An isoleucine on a strand of the target, YtxJ, lay in the middle of the site, with charged residues around it and two aromatic rings of a nanobody resting against it. The target is a bacillithiol system redox-active protein from Flavobacteriaceae. Every structure and binding outcome here was computed, not measured.

Target sequence: MAFFNSIFGSKDSIPKENFPWVSLNQTEQVNQLTQESKTRYVLIFKHSTRCGISRFSLQNFESDFTPDPSKVSLYFLDILNHRAISNEIASRFDVVHQSPQVLLIKDSNVIYTESHGHISTQEIQNLIQEH

Starting nanobody: QVQLQESGGGLVQPGGSLRLSCAASGSTGRFYRMGWYRQDPGKGRELVALIFNGDRTLYAGSVKGRFTISRDNAKNTVYLEMSSLKPEDTAVYYCNARQRASSGGSEQFWGQGTQVTVSS

Numbering is sequential along each chain. That isoleucine was Ile111, and the rings were the binder's Tyr32 in CDR1 and Phe52 in CDR2. Binder arginines 33, 56 and 98 formed salt bridges with the target's Glu123, Asp107 and Glu114, respectively. Each round changed the baseline, the best binder so far.

## Round 1: A101L

A101L on the binder: predicted binding down against the baseline. In CDR3, Ala101 had only grazed the target's Val96. A longer side chain might have reached further, but the variant had no reliable pose, so contacts could not explain the loss. Alanine stayed.

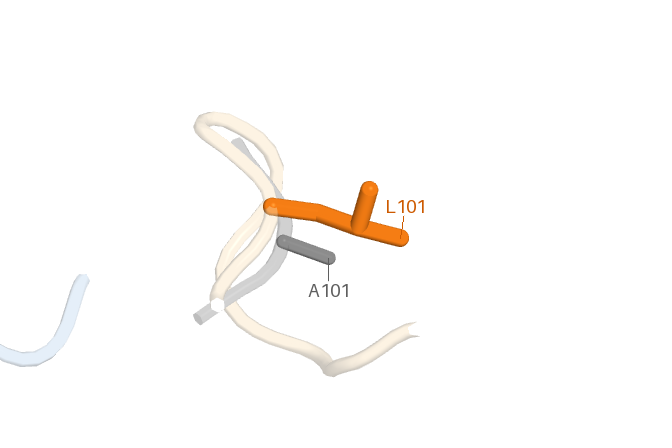
A101L, with no target residue near enough to draw; in all close-ups the old side chain is gray, the new one orange and the target's residues blue. Each close-up shows one of several predicted models, with close polar atoms joined by dashes; the discussion ignores those that don't recur across predictions.

## Round 2: D55G+R56F+R100L

When D55G+R56F+R100L was modeled, the complex was stabilized. In CDR2, Arg56 had bonded to the target's Tyr41 and Asp107 while lying close to the positive charge of its Lys106. Phe56 instead packed against Lys106, Asp107 and Ile111, plausibly trading repulsion for nonpolar contact.

In CDR3, Leu100 gave up arginine's hydrogen bonds to the target backbone at Phe93 and Asp94, keeping only light contacts. Position 55 made no steady contact either way, while the binder's Ser106 gained a hydrogen bond to the target's Glu114. No single change could be credited, and all three entered the baseline.

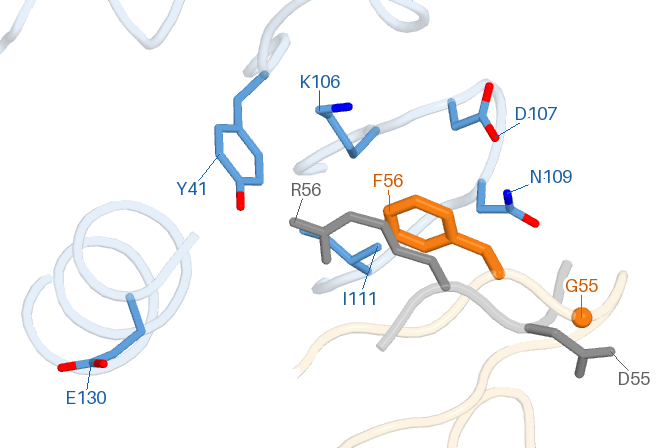
R56F and D55G beside the target's Tyr41, Lys106, Asp107, Asn109, Ile111 and Glu130.

## Round 3: F52R+F56L

The model suggested that F52R+F56L left affinity far lower than before. Both binder phenylalanines had packed against the target's Ile111, and the variant could not be placed with confidence. Putting a charge beside that nonpolar side chain and shrinking the second ring to leucine may both have hurt. The pair was dropped.

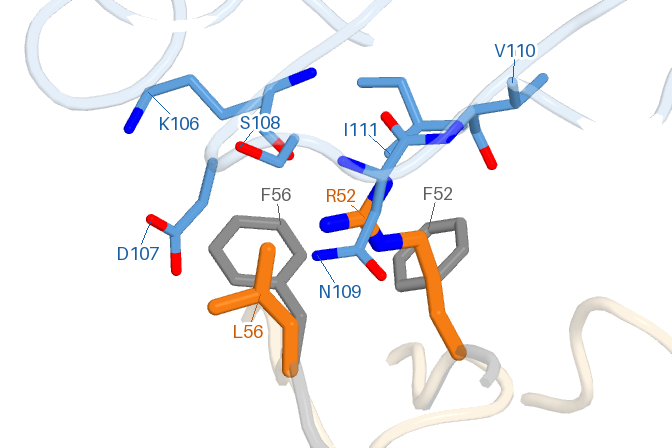
F52R and F56L laid onto the earlier pose, beside the target's Lys106 through Ile111.

## Round 4: Y32G+L58F+Y59T

Y32G+L58F+Y59T likely made a much looser binder, by the model's estimate. The binder's Tyr32 had skimmed the target strand from Val110 to Thr113. In CDR2, Leu58 had leaned on the target's His131, and the backbone of Tyr59 had hydrogen-bonded to it. With no dependable pose and three changes at once, the cause remained open. None was kept.

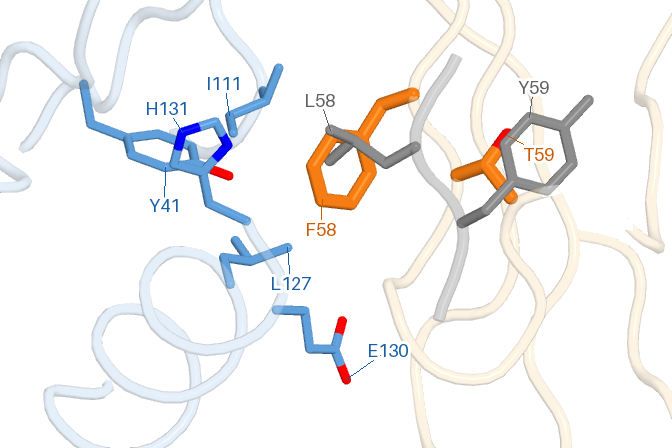
L58F and Y59T near the target's Tyr41, Ile111, Leu127, Glu130 and His131.

## Round 5: G54L

G54L was expected to improve binding greatly. Gly54 in CDR2 had made no steady contact, whereas leucine packed against the target's Ser108 and Asn109 and hydrogen-bonded to Asn109 through its backbone. The binder's Phe52 and Phe56 also gained contact with Asn109, although Phe56 lost Asp107.

Leucine adds surface and restricts a flexible glycine backbone, so it may have settled the whole loop against the target. Even polar residues can offer a surface to pack on. This became the baseline.

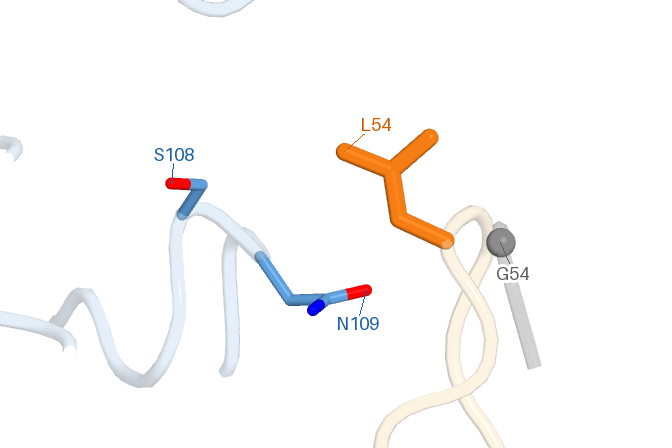
G54L beside the target's Ser108 and Asn109.

## Round 6: S102R

S102R on the binder: predicted binding about level with the baseline. Ser102 in CDR3 had no steady partner, and arginine merely brushed the target's Val96. The new charge found no salt bridge, which may be why it added nothing. Serine was retained.

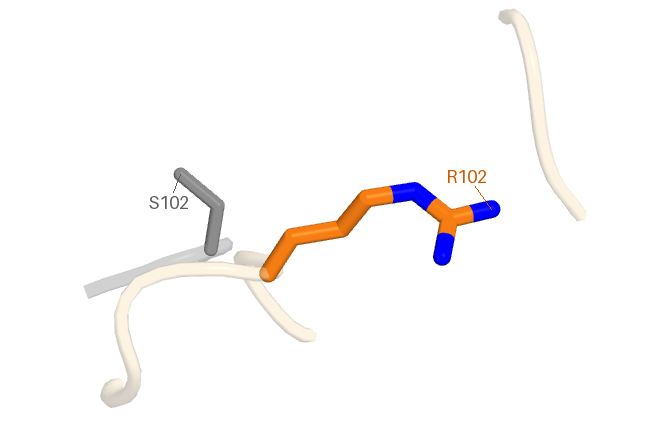
S102R, with no target residue close enough to draw.

## Round 7: L100Y+G104P+S106R

When L100Y+G104P+S106R was modeled, the complex was strongly destabilized. In CDR3, Leu100 had packed on the target's Val95, but tyrosine only grazed Phe93 and Asp94. The binder's Ser106 had hydrogen-bonded to the target's Glu114 through both backbone and side chain; arginine lost those bonds and lay against His118.

Pro104 made little contact, and the backbone bond from the binder's Ser103 to the target's Gln98 disappeared. Two bulkier residues and a rigid proline may have reshaped the loop. The baseline stood.

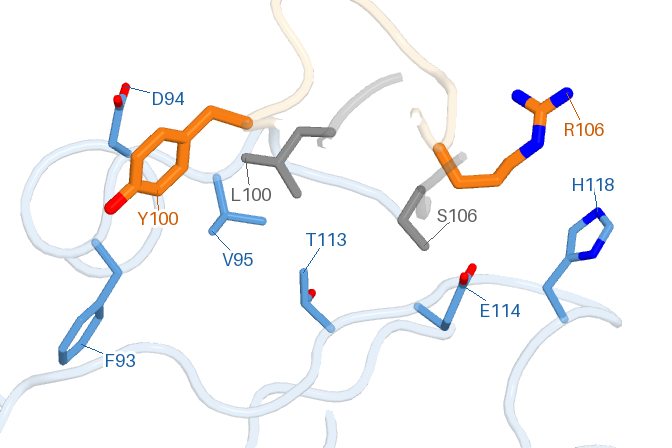
L100Y and S106R with the target's Phe93, Asp94, Val95, Thr113, Glu114 and His118.

## Round 8: R33Y+R98H+S106N

The model suggested that R33Y+R98H+S106N left affinity much lower. In the baseline, the binder's Arg33 and Arg98 both formed salt bridges with Glu123 on a target helix, and Arg33 also bonded to the backbone of Ile111. The variant had no trustworthy pose. Removing both positive partners of Glu123 was one possible cause, and disturbing the bonds from the binder's Ser106 to the target's Glu114 was another. The set was discarded.

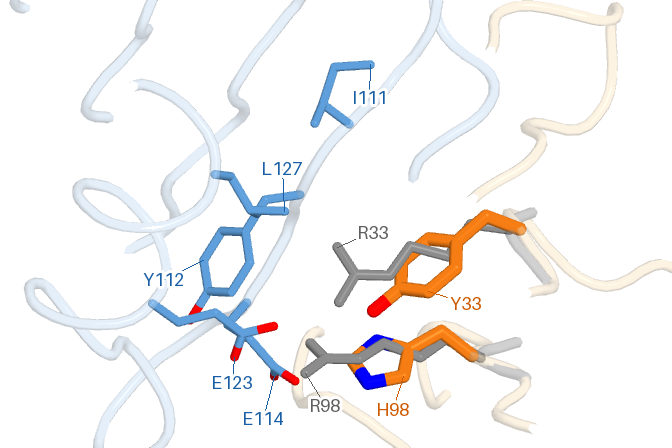
R33Y and R98H laid onto the earlier pose, near the target's Ile111, Tyr112, Glu114, Glu123 and Leu127.

## Round 9: S103W

S103W likely made the binder neither tighter nor looser in the prediction. The backbone hydrogen bond from Ser103 in CDR3 to the target's Gln98 vanished, and tryptophan found no steady contact. That bond apparently mattered little, though the binder's Phe56 regaining the target's Asp107 may have offset it. The change was not adopted.

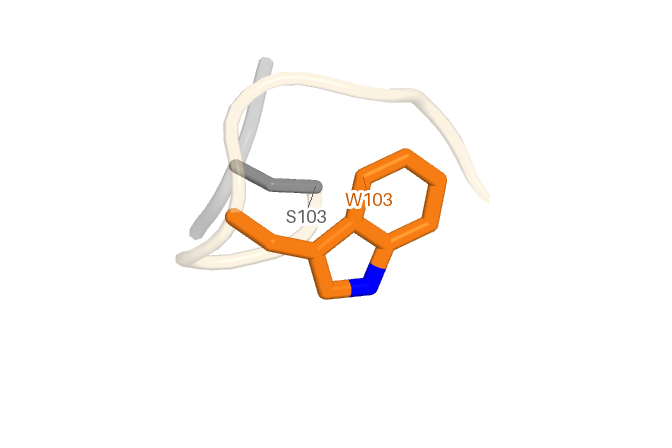
S103W, with no target residue within drawing range.

## Round 10: L50V+S106G

L50V+S106G was expected to weaken binding sharply. In CDR2, Leu50 had just reached the target's Leu127, and the shorter valine lost touch. In CDR3, Gly106 only brushed the target's Thr113 and Glu114, without serine's hydrogen bonds. Losing a hydroxyl and gaining flexibility could have loosened CDR3, but the two changes were not separated. Both were dropped.

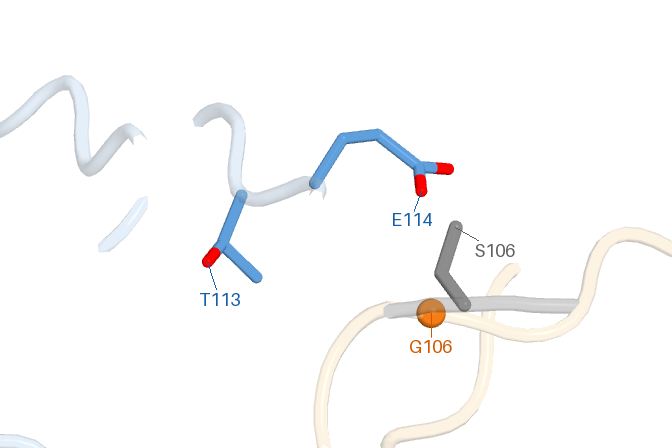
S106G beside the target's Thr113 and Glu114.

## Round 11: F31I+R33G

F31I+R33G on the binder: predicted binding up against the baseline. Position 31 in CDR1 had no steady contact before or after. Gly33 gave up arginine's salt bridge to the target's Glu123 and its hydrogen bond to the Ile111 backbone.

In exchange, the binder's Arg30 formed a salt bridge with the target's Asp94, Tyr32 packed on Ile111, and Phe56 regained Asp107. CDR1 may have resettled into a better fit, while the binder's Arg98 still paired with Glu123. Both changes were carried forward.

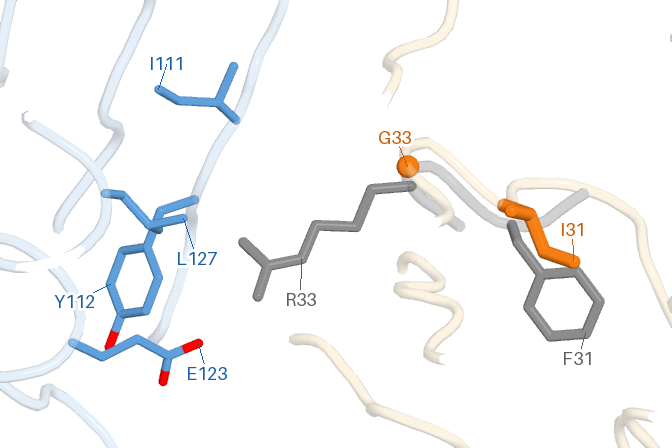
R33G and F31I near the target's Ile111, Tyr112, Glu123 and Leu127.

## Round 12: L58Y

When L58Y was modeled, the complex was destabilized. The binder's Leu58 had packed on the target's Leu127 and Gln129. Tyrosine kept both contacts and added a hydrogen bond to the backbone of Asn126, so the contacts did not explain the decline. Leucine stayed.

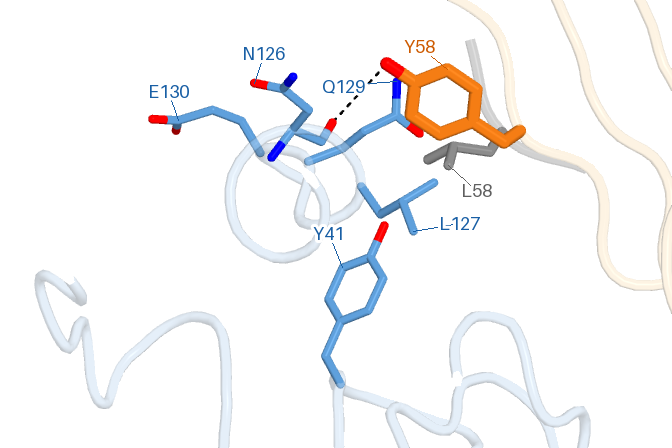
L58Y beside the target's Tyr41, Asn126, Leu127, Gln129 and Glu130.

## Round 13: N53L+L58T+G105N

The model suggested that N53L+L58T+G105N left affinity lower than before. In CDR2, Leu53 lost the backbone hydrogen bond that asparagine had made to the target's Asn109. The smaller, polar Thr58 only grazed the target's Tyr41, Leu127 and Gln129. In CDR3, Asn105 lost glycine's faint contacts. A poorer CDR2 fit was a reasonable explanation, and the baseline was unchanged.

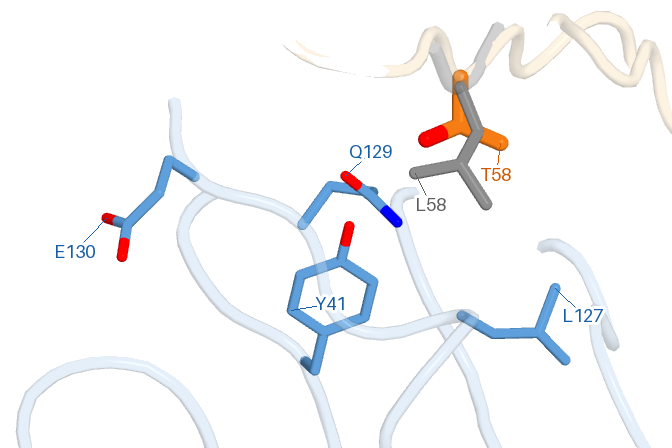
L58T near the target's Tyr41, Leu127, Gln129 and Glu130.

## Round 14: R30K+F52W+G55I

R30K+F52W+G55I likely made a far looser binder, according to the model. The binder's Arg30 had held the target's Asp94 by a salt bridge and a bond to its backbone. Phe52 had packed on the target's Asn109 and Ile111, with Gly55 just touching Asn109. No convincing pose emerged. Lysine offers fewer hydrogen bonds than arginine, and the two larger residues could have crowded CDR2. None was kept.

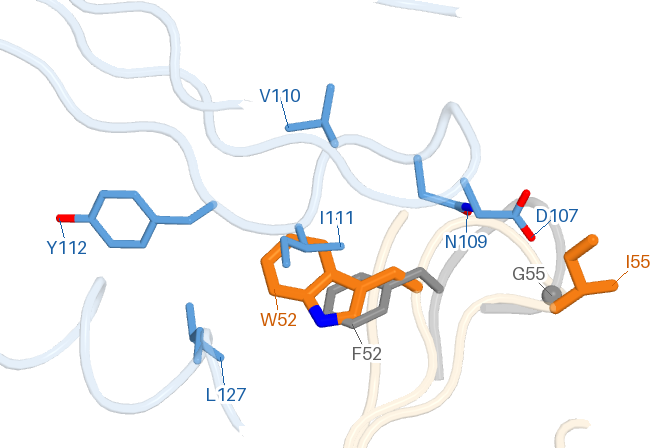
F52W and G55I laid onto the earlier pose, near the target's Asp107, Asn109, Val110, Ile111, Tyr112 and Leu127.

## Round 15: F52L

F52L was expected to weaken binding severely. The binder's Phe52 had rested on the target's Asn109 and Ile111, and this change alone left no reliable pose. Leucine is also nonpolar, so the ring's size and flat shape probably mattered, consistent with the losses in the arginine and tryptophan variants. Phenylalanine stayed.

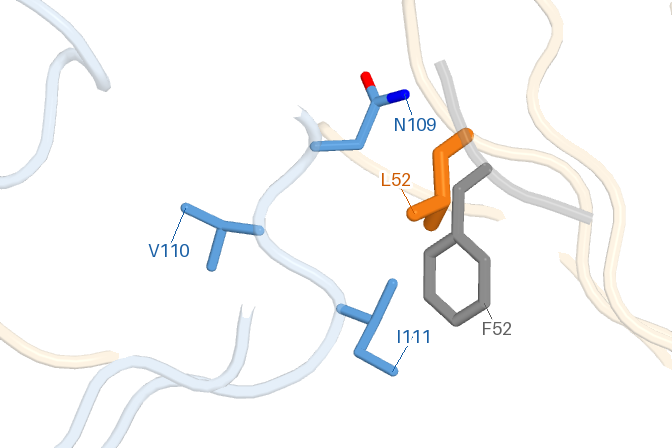
F52L beside the target's Asn109, Val110 and Ile111.

## What the predictions favored

The best design came from round 11 and carried F31I+R33G+G54L+D55G+R56F+R100L. It had a confidently modeled interface and was predicted to bind far better than the start.

Final nanobody: QVQLQESGGGLVQPGGSLRLSCAASGSTGRIYGMGWYRQDPGKGRELVALIFNLGFTLYAGSVKGRFTISRDNAKNTVYLEMSSLKPEDTAVYYCNARQLASSGGSEQFWGQGTQVTVSS

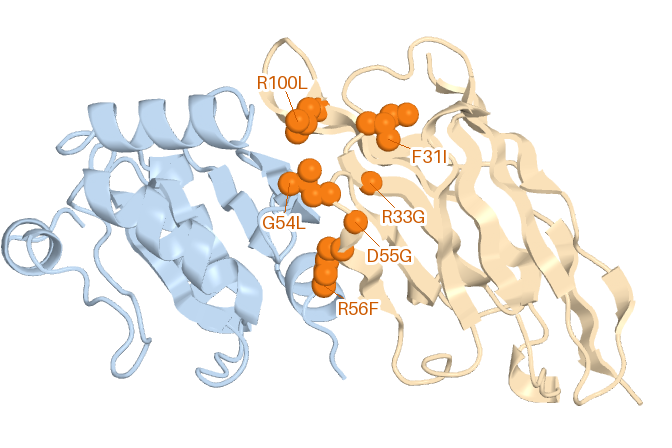
The final complex, with the target pale blue, the binder pale orange and side chains that differ from the start as orange spheres.

Above all, the predictions favored a snug CDR2 over the target's Lys106 to Ile111. The clearest preferences were phenylalanine at binder position 52 and leucine at 54, each supported by a single change. Phe56 and Tyr32 added aromatic packing on the target's Ile111, and the backbones of Asn53 and Leu54 bonded to its Asn109. Against the target's Leu127 and Gln129, leucine at binder position 58 fared best.

Around this core, the favored design paired the binder's Arg30 with Asp94, Arg98 and Gln108 with Glu123, and Leu100 with Val95. It also kept serine at binder position 106, finally resting on the target's Thr113; every replacement came with a large predicted loss, though always alongside other changes.

The predictions argued against replacing the binder's Phe52, swapping Leu58 for tyrosine, or removing both arginine partners of the target's Glu123. Added bulk at binder positions 101 to 103 brought no predicted gain. Overall, close packing appeared to count for more than keeping every salt bridge or adding a hydrogen bond.